# Minibinder design against the bacterial S23 ribosomal protein

A tryptophan, with its broad aromatic ring, is the most distinctive residue at this site on the bacterial S23 ribosomal protein. The binder has 76 residues.

Target sequence: MESYKELMVWQKAIELVVKVYQITKTFPQQERYALTSQIQRAVTSIPANIAEGWGRGSTKEYIHHLKISRGSLMELETHLIVAQRLQYILNLESLKLIQQEIEVIGKMLNKLIISLEKRI

Starting binder: DEEKALFLVGFLELLLFLRSDAIEQRDEAADDDDDDDDDDDDGEAIDQADAQIREYERRIRRARRRLRRVERRMAQ

Predicted structure:
Amino acid sequence: MESYKELMVWQKAIELVVKVYQITKTFPQQERYALTSQIQRAVTSIPANIAEGWGRGSTKEYIHHLKISRGSLMELETHLIVAQRLQYILNLESLKLIQQEIEVIGKMLNKLIISLEKRI
Amino acid sequence: DEEKALFLVGFLELLLFLRSDAIEQRDEAADDDDDDDDDDDDGEAIDQADAQIREYERRIRRARRRLRRVERRMAQ
């Protein structure tokens, strides 16, 4: 039986979670329940909503949850820009790679959503 | 070629979802009401679902071959 774990967008979203958790380890302790928490919530929401939409089984529910994932992806991007402006991110190469993966995941989500919408 | 690869990945992921949905719909038809179905049209509904599943599987295999070809071209 095939599952959402075969989706490249889900696999990339899981990898993104790991990378984002790693980059936030060096954030100031005062952000633990503020910006750090918001970033970690946004990034974990991305693969979680892909999986939940898949599990609901209907095309409309799948589209709905994919759009939630896309929203969380944009929220994550915004928070990382804030973190960069506050100079919390010292490894700029890691940030650049994360931003590239955000763009790829966003394109994959957009194409999947458009394709599903054409079928309803 | 990068845009073509992205399109094929999106198409493949759509097909995987449609196949999974078709399997679930077949399983619901087999499980629903008339399990002991001696004269029922449930057999026809299941056959129709199986045909759809096989069609998605054929398209998935073709899409995977096309994606591998694009990726090979990009690597040269």

All structures, and every gain or loss in binding, are computed predictions that no measurement has confirmed. Each mutant of the binder is compared with the parent sequence, the best design so far, which stays in place unless a mutant is said to replace it.

## The middle of the binder's first helix

The first mutant changes glutamate 13 to glutamine. The starting binder has no reliable pose, so its contacts are unknown. The mutation is predicted to be harmful. The pose stays uncertain, leaving no contact to explain the cost of removing this charge.

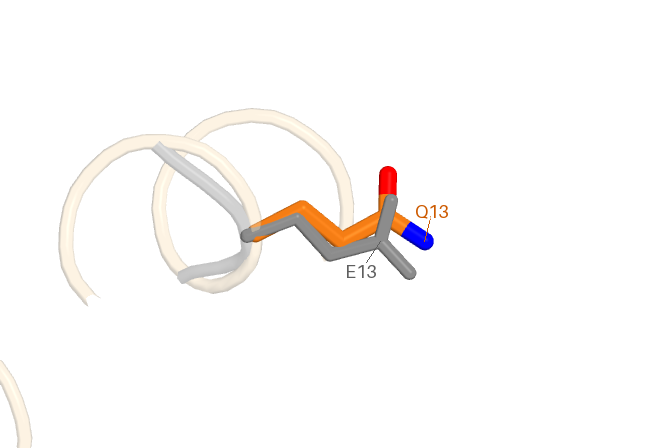
Glutamate 13 to glutamine, with the old binder laid onto the new pose and no target residue near enough to draw; close-ups show old side chains gray, new ones orange and target residues blue. The close-ups each come from a single predicted structure, whose polar contacts are dashed; the text goes by what most predictions agree on, which may be fewer bonds.

Changing glutamate 13 to isoleucine and leucine 16 to tyrosine, both without known partners, gives a mutant that is inferior by the score. It also lacks a dependable pose, and neither mutation can be singled out.

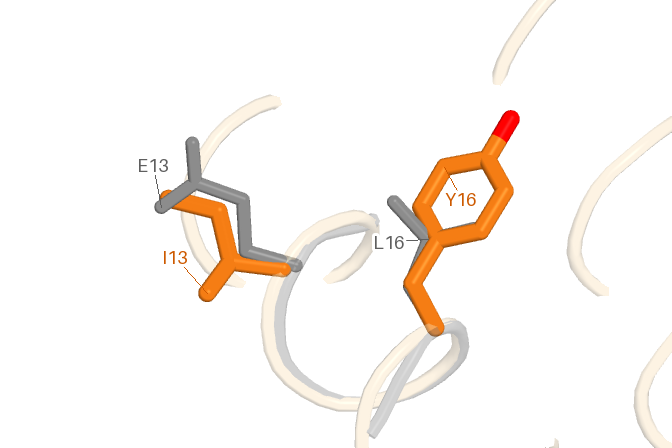
Glutamate 13 to isoleucine and leucine 16 to tyrosine, with the old binder laid onto the new pose and no target residue in range.

With leucine 16 to histidine alone, the modelled interaction gets weaker. The binder remains unplaced, so the cost of this more polar side chain is unexplained.

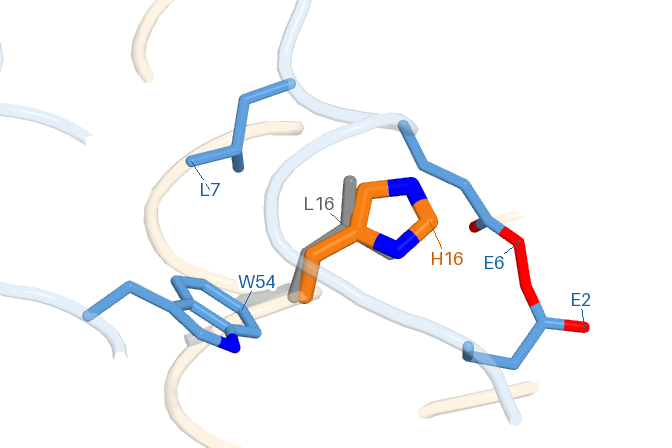
Leucine 16 to histidine, with target Glu2, Glu6, Leu7 and Trp54.

Leucine 16 to methionine and leucine 18 to tyrosine, still without known contacts, are together predicted to be harmless. Both keep largely nonpolar side chains, and the pose remains unsettled.

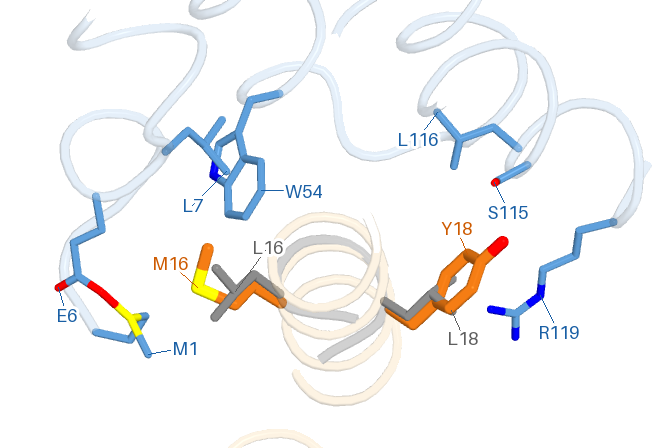
Leucine 16 to methionine and leucine 18 to tyrosine, with target residues including Trp54, Leu116 and Arg119.

The next mutant changes phenylalanine 17 to tryptophan, again from an unplaced parent. The modelled interaction gets far stronger, and this becomes the parent sequence. A credible pose appears, with Trp17 against target Trp54, Gly57, Ser58, Thr59, Tyr62 and Leu116, and hydrogen bonded to Thr59. The larger ring probably anchors the helix, and it has an NH donor that phenylalanine lacks.

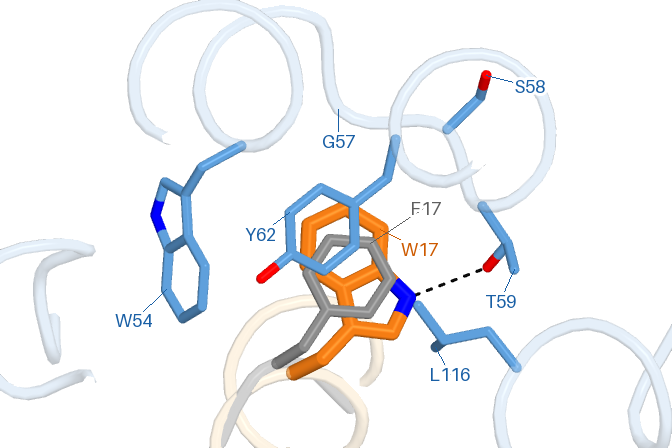
Phenylalanine 17 to tryptophan, with target Trp54, Gly57, Ser58, Thr59, Tyr62 and Leu116.

## The helix face toward the target's N-terminal stretch

Glycine 10 to aspartate is paired with glutamate 13 to glutamine. Gly10 has no consistent partner, while Glu13 lies against target Leu7 and Val9 and hydrogen bonds to the backbone of Met8 and Val9. The pair is predicted to be very harmful, and the pose becomes unreliable. Backbone NH groups suit a carboxylate, so the neutral amide is a plausible cause, though it is not isolated here.

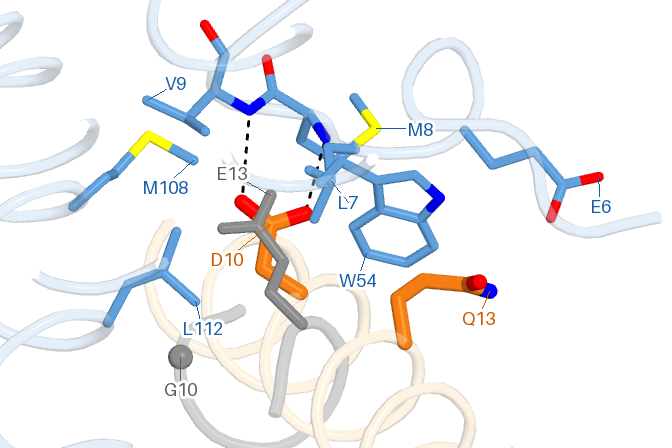
Glycine 10 to aspartate and glutamate 13 to glutamine, with target residues including Leu7, Met8, Val9 and Leu112.

Arginine 19 to glutamine alters a residue with no lasting target contact. The mutant is far inferior by the score and has no trustworthy pose. The contacts do not explain this, although the positive charge may matter on so acidic a binder.

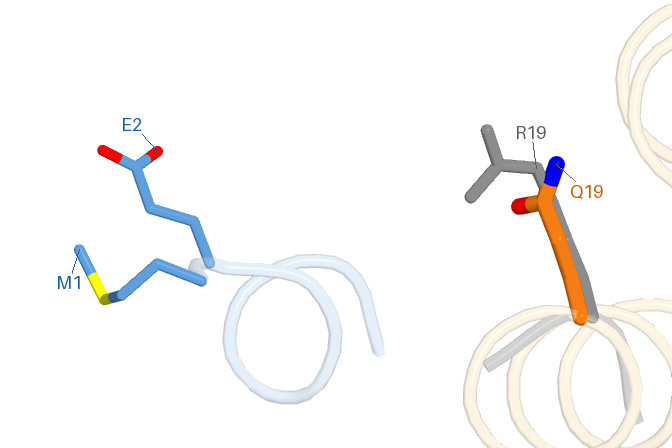
Arginine 19 to glutamine, with target Met1 and Glu2.

Glutamate 13 to phenylalanine and tryptophan 17 to tyrosine replace the residues holding the target's Met8–Val9 backbone and Thr59, respectively. The modelled interaction gets much weaker, and the pose is lost. Phenylalanine cannot make the side-chain hydrogen bonds and tyrosine offers a smaller ring, so either could be responsible.

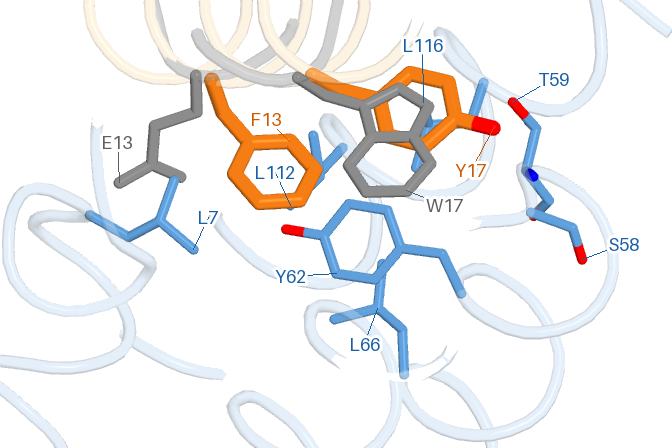
Glutamate 13 to phenylalanine and tryptophan 17 to tyrosine, laid onto the earlier pose, with target residues including Leu7, Thr59 and Tyr62.

## Around the target's Gly57 loop and C-terminal helix

Leucine 14 to valine comes with glutamate 24 to arginine. Leu14 rests on target Ser115 and Arg119, and Glu24 has no regular partner. The mutant is superior by the score and becomes the parent sequence. Val14 only grazes target Leu112, Ser115, Leu116 and Arg119, Arg24 reaches Gly57, and binder Leu6 leaves target Lys111. Either the added loop contact or the reduced bulk could account for the gain.

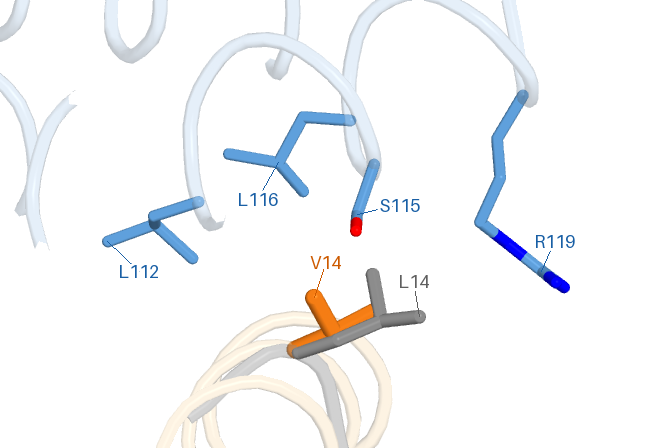
Leucine 14 to valine, with target Leu112, Ser115, Leu116 and Arg119.

Another mutant changes aspartate 21 to glutamate and, in the second helix, arginine 64 to glutamate. Asp21 brushes target Gly57 and Thr59, and Arg64 forms a salt bridge with target Glu6. The combination is predicted to be very harmful, leaving no convincing pose. Repulsion from Glu6 or crowding at the loop may be the cause.

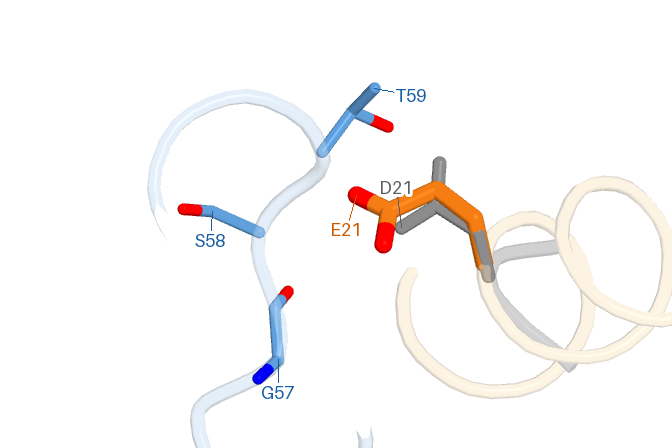
Aspartate 21 to glutamate, laid onto the earlier pose, with target Gly57, Ser58 and Thr59.

Serine 20 to histidine enlarges a residue that touches target Trp54. The modelled interaction gets stronger, and the mutant takes over as the parent sequence. His20 lies against Trp54 and hydrogen bonds to both its side chain and its backbone, while binder Leu16 gains contact with it too. A polar ring likely suits this spot because it can both pack and bond.

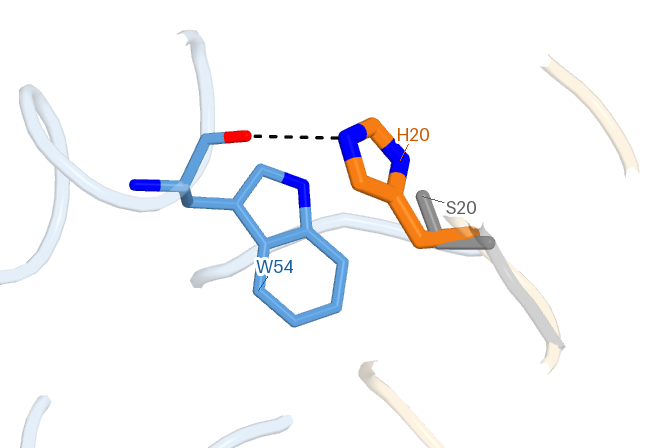
Serine 20 to histidine, with target Trp54.

Glycine 10 to serine accompanies tryptophan 17 to glutamate. Gly10 skims target Lys111, and Trp17 fills its site by Trp54, Thr59 and Tyr62. This mutant is far inferior by the score and adopts a different pose. Ser10 hydrogen bonds to target Ser115 and Arg119 and touches Leu116, while Glu17 pairs with Lys111. The new polar contacts apparently cannot make up for the missing aromatic anchor.

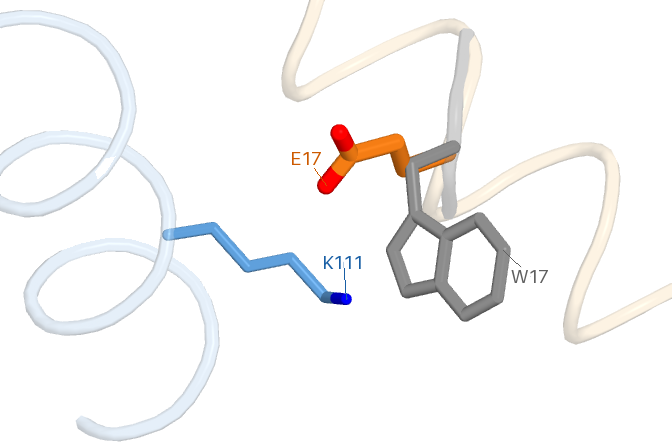
Tryptophan 17 to glutamate, with the old binder laid onto the new pose and target Lys111 drawn.

## Charged and neighboring positions on both sides of the interface

Glutamate 13 to tryptophan is combined with arginine 19 to lysine. Glu13 bonds to the target's Met8–Val9 backbone, and Arg19 now touches target Glu2 and forms a salt bridge with Glu6. The modelled interaction gets far weaker, with no reliable pose. Lysine keeps the charge, which casts suspicion on the bulky Trp13, but the effects are not separated.

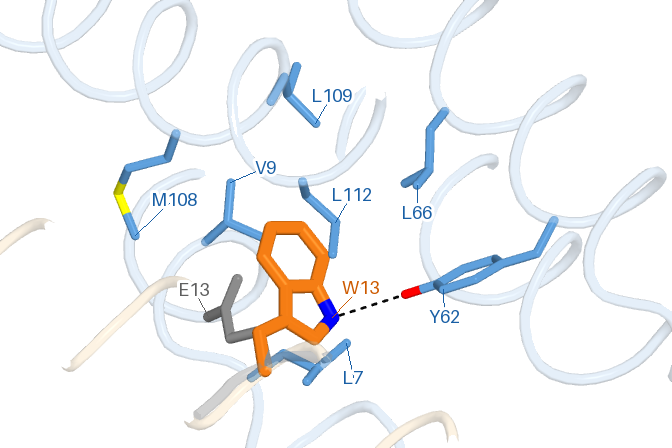
Glutamate 13 to tryptophan, with target residues including Leu7, Val9, Met108 and Leu112.

Arginine 64 to lysine shortens the side chain paired with target Glu6. It is predicted to be harmless. Lys64 hardly reaches Glu6, suggesting that this salt bridge contributes little.

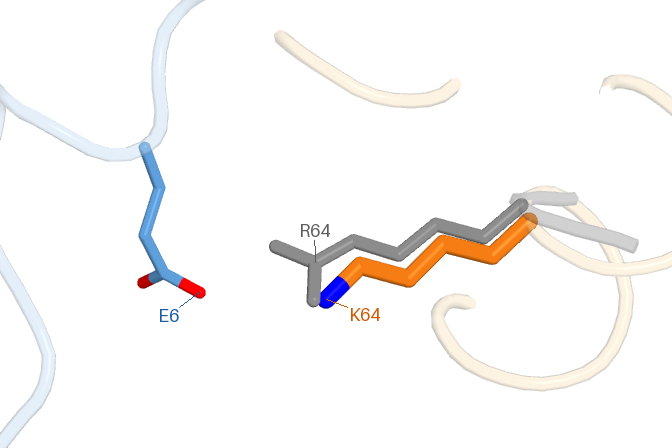
Arginine 64 to lysine, with target Glu6.

Arginine 24 to histidine and arginine 64 to histidine affect a backbone hydrogen bond to target Gly57 and the same Glu6 salt bridge. The mutant is about level with the parent sequence by the score. His24 still rests on Gly57 and His64 has no stable contact, so both polar links seem dispensable.

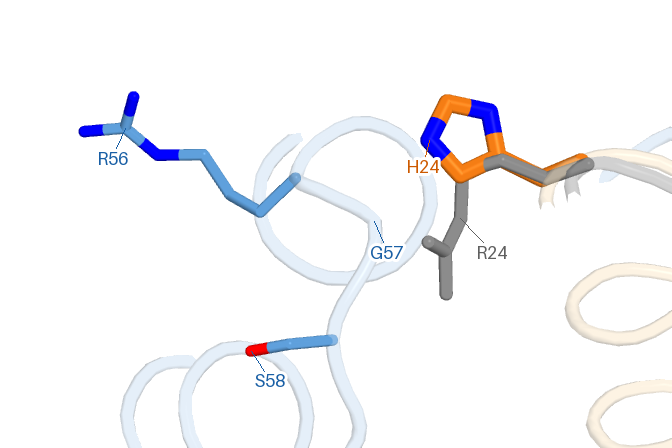
Arginine 24 to histidine, with target Arg56, Gly57 and Ser58.

Glycine 10 to aspartate is next paired with glutamate 13 to aspartate. Gly10 only brushes target Lys111, while Glu13 contacts Leu7, Met8 and Val9. The pair is predicted to be helpful and becomes the parent sequence.

Asp10 lies against target Lys111 and hydrogen bonds to Ser115 and the Leu112 backbone. Asp13 keeps the Met8 and Val9 backbone bonds and now touches Leu112. Binder Leu6 regains target Lys111, binder Leu12 meets target Met8, and binder Val14 leaves target Leu116. Asp10 also appeared in the poorly scoring Gln13 mutant, which suggests that the acid at 13 matters, although the parents differ.

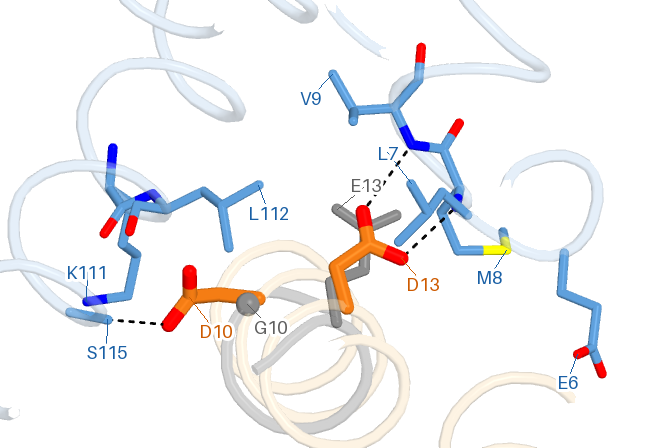
Glycine 10 to aspartate and glutamate 13 to aspartate, with target residues including Met8, Val9, Lys111 and Ser115.

Aspartate 39 to glycine changes a binder loop residue with no persistent target contact. The modelled interaction is essentially unchanged. Gly39 finds no partner either, as expected away from the interface.

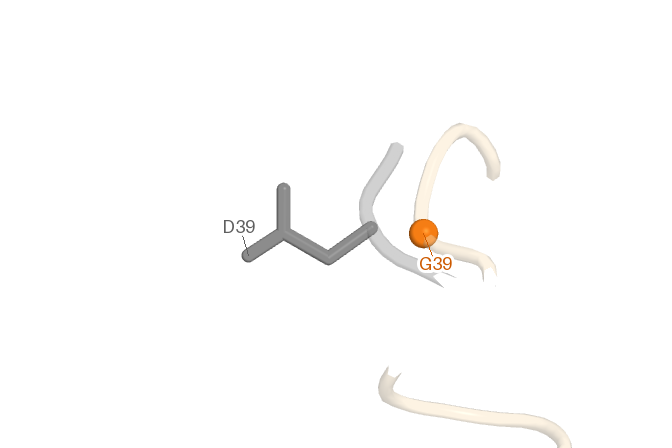
Aspartate 39 to glycine, with no target residue near enough to draw.

Valine 9 to isoleucine, at a position resting on target Met8 and Met108, is predicted to be harmless. Ile9 touches the same methionines, so the extra carbon appears to add little.

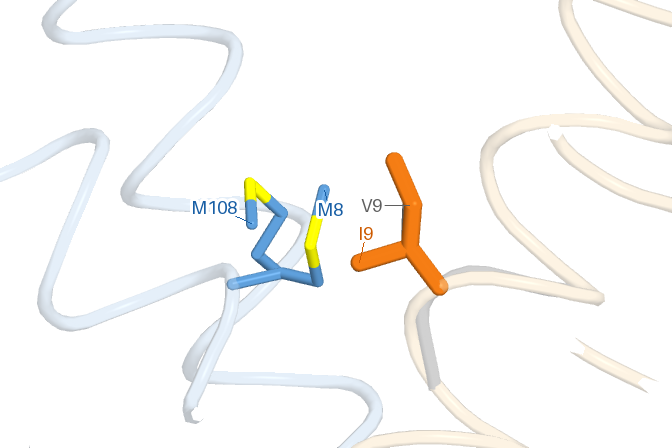
Valine 9 to isoleucine, with target Met8 and Met108.

## What the target favors

The best design carries Asp10, Asp13, Val14, Trp17, His20 and Arg24. It is far superior to the start by the score, and its interface is predicted with confidence.

Final binder: DEEKALFLVDFLDVLLWLRHDAIRQRDEAADDDDDDDDDDDDGEAIDQADAQIREYERRIRRARRRLRRVERRMAQ

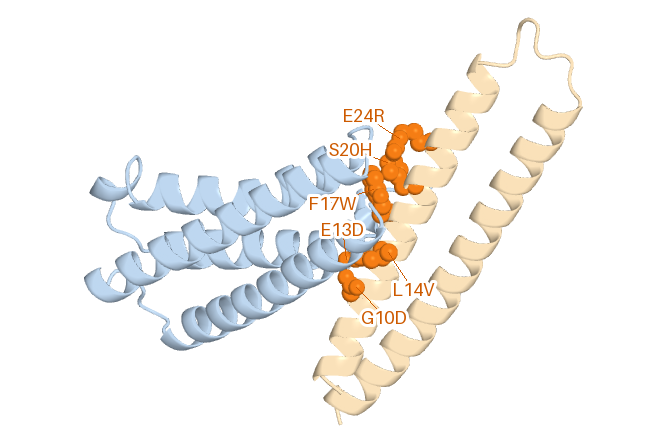
The final complex, with the target pale blue, the binder pale orange and side chains that differ from the start as orange spheres.

The predictions favor one helix anchored by tryptophan at binder position 17, among target Trp54, Thr59, Tyr62 and Leu116. They also favor histidine at 20 against target Trp54, and an acid at 13 facing the target's Met8–Val9 backbone. Aspartate at 10, near target Lys111 and Ser115, does well together with aspartate at 13.

Nonpolar binder residues at 6, 9 and 12 cover the patch around target Met8 and Met108, and Leu16 meets target Leu7 and Trp54. Arginine is worth keeping at binder position 19, near target Glu2 and Glu6, while 24, 39 and 64 tolerate some change.

The predictions argue against removing the acid at 13, replacing Trp17, or putting glutamine at 19 or glutamates at both 21 and 64, though much of this evidence comes from paired mutations.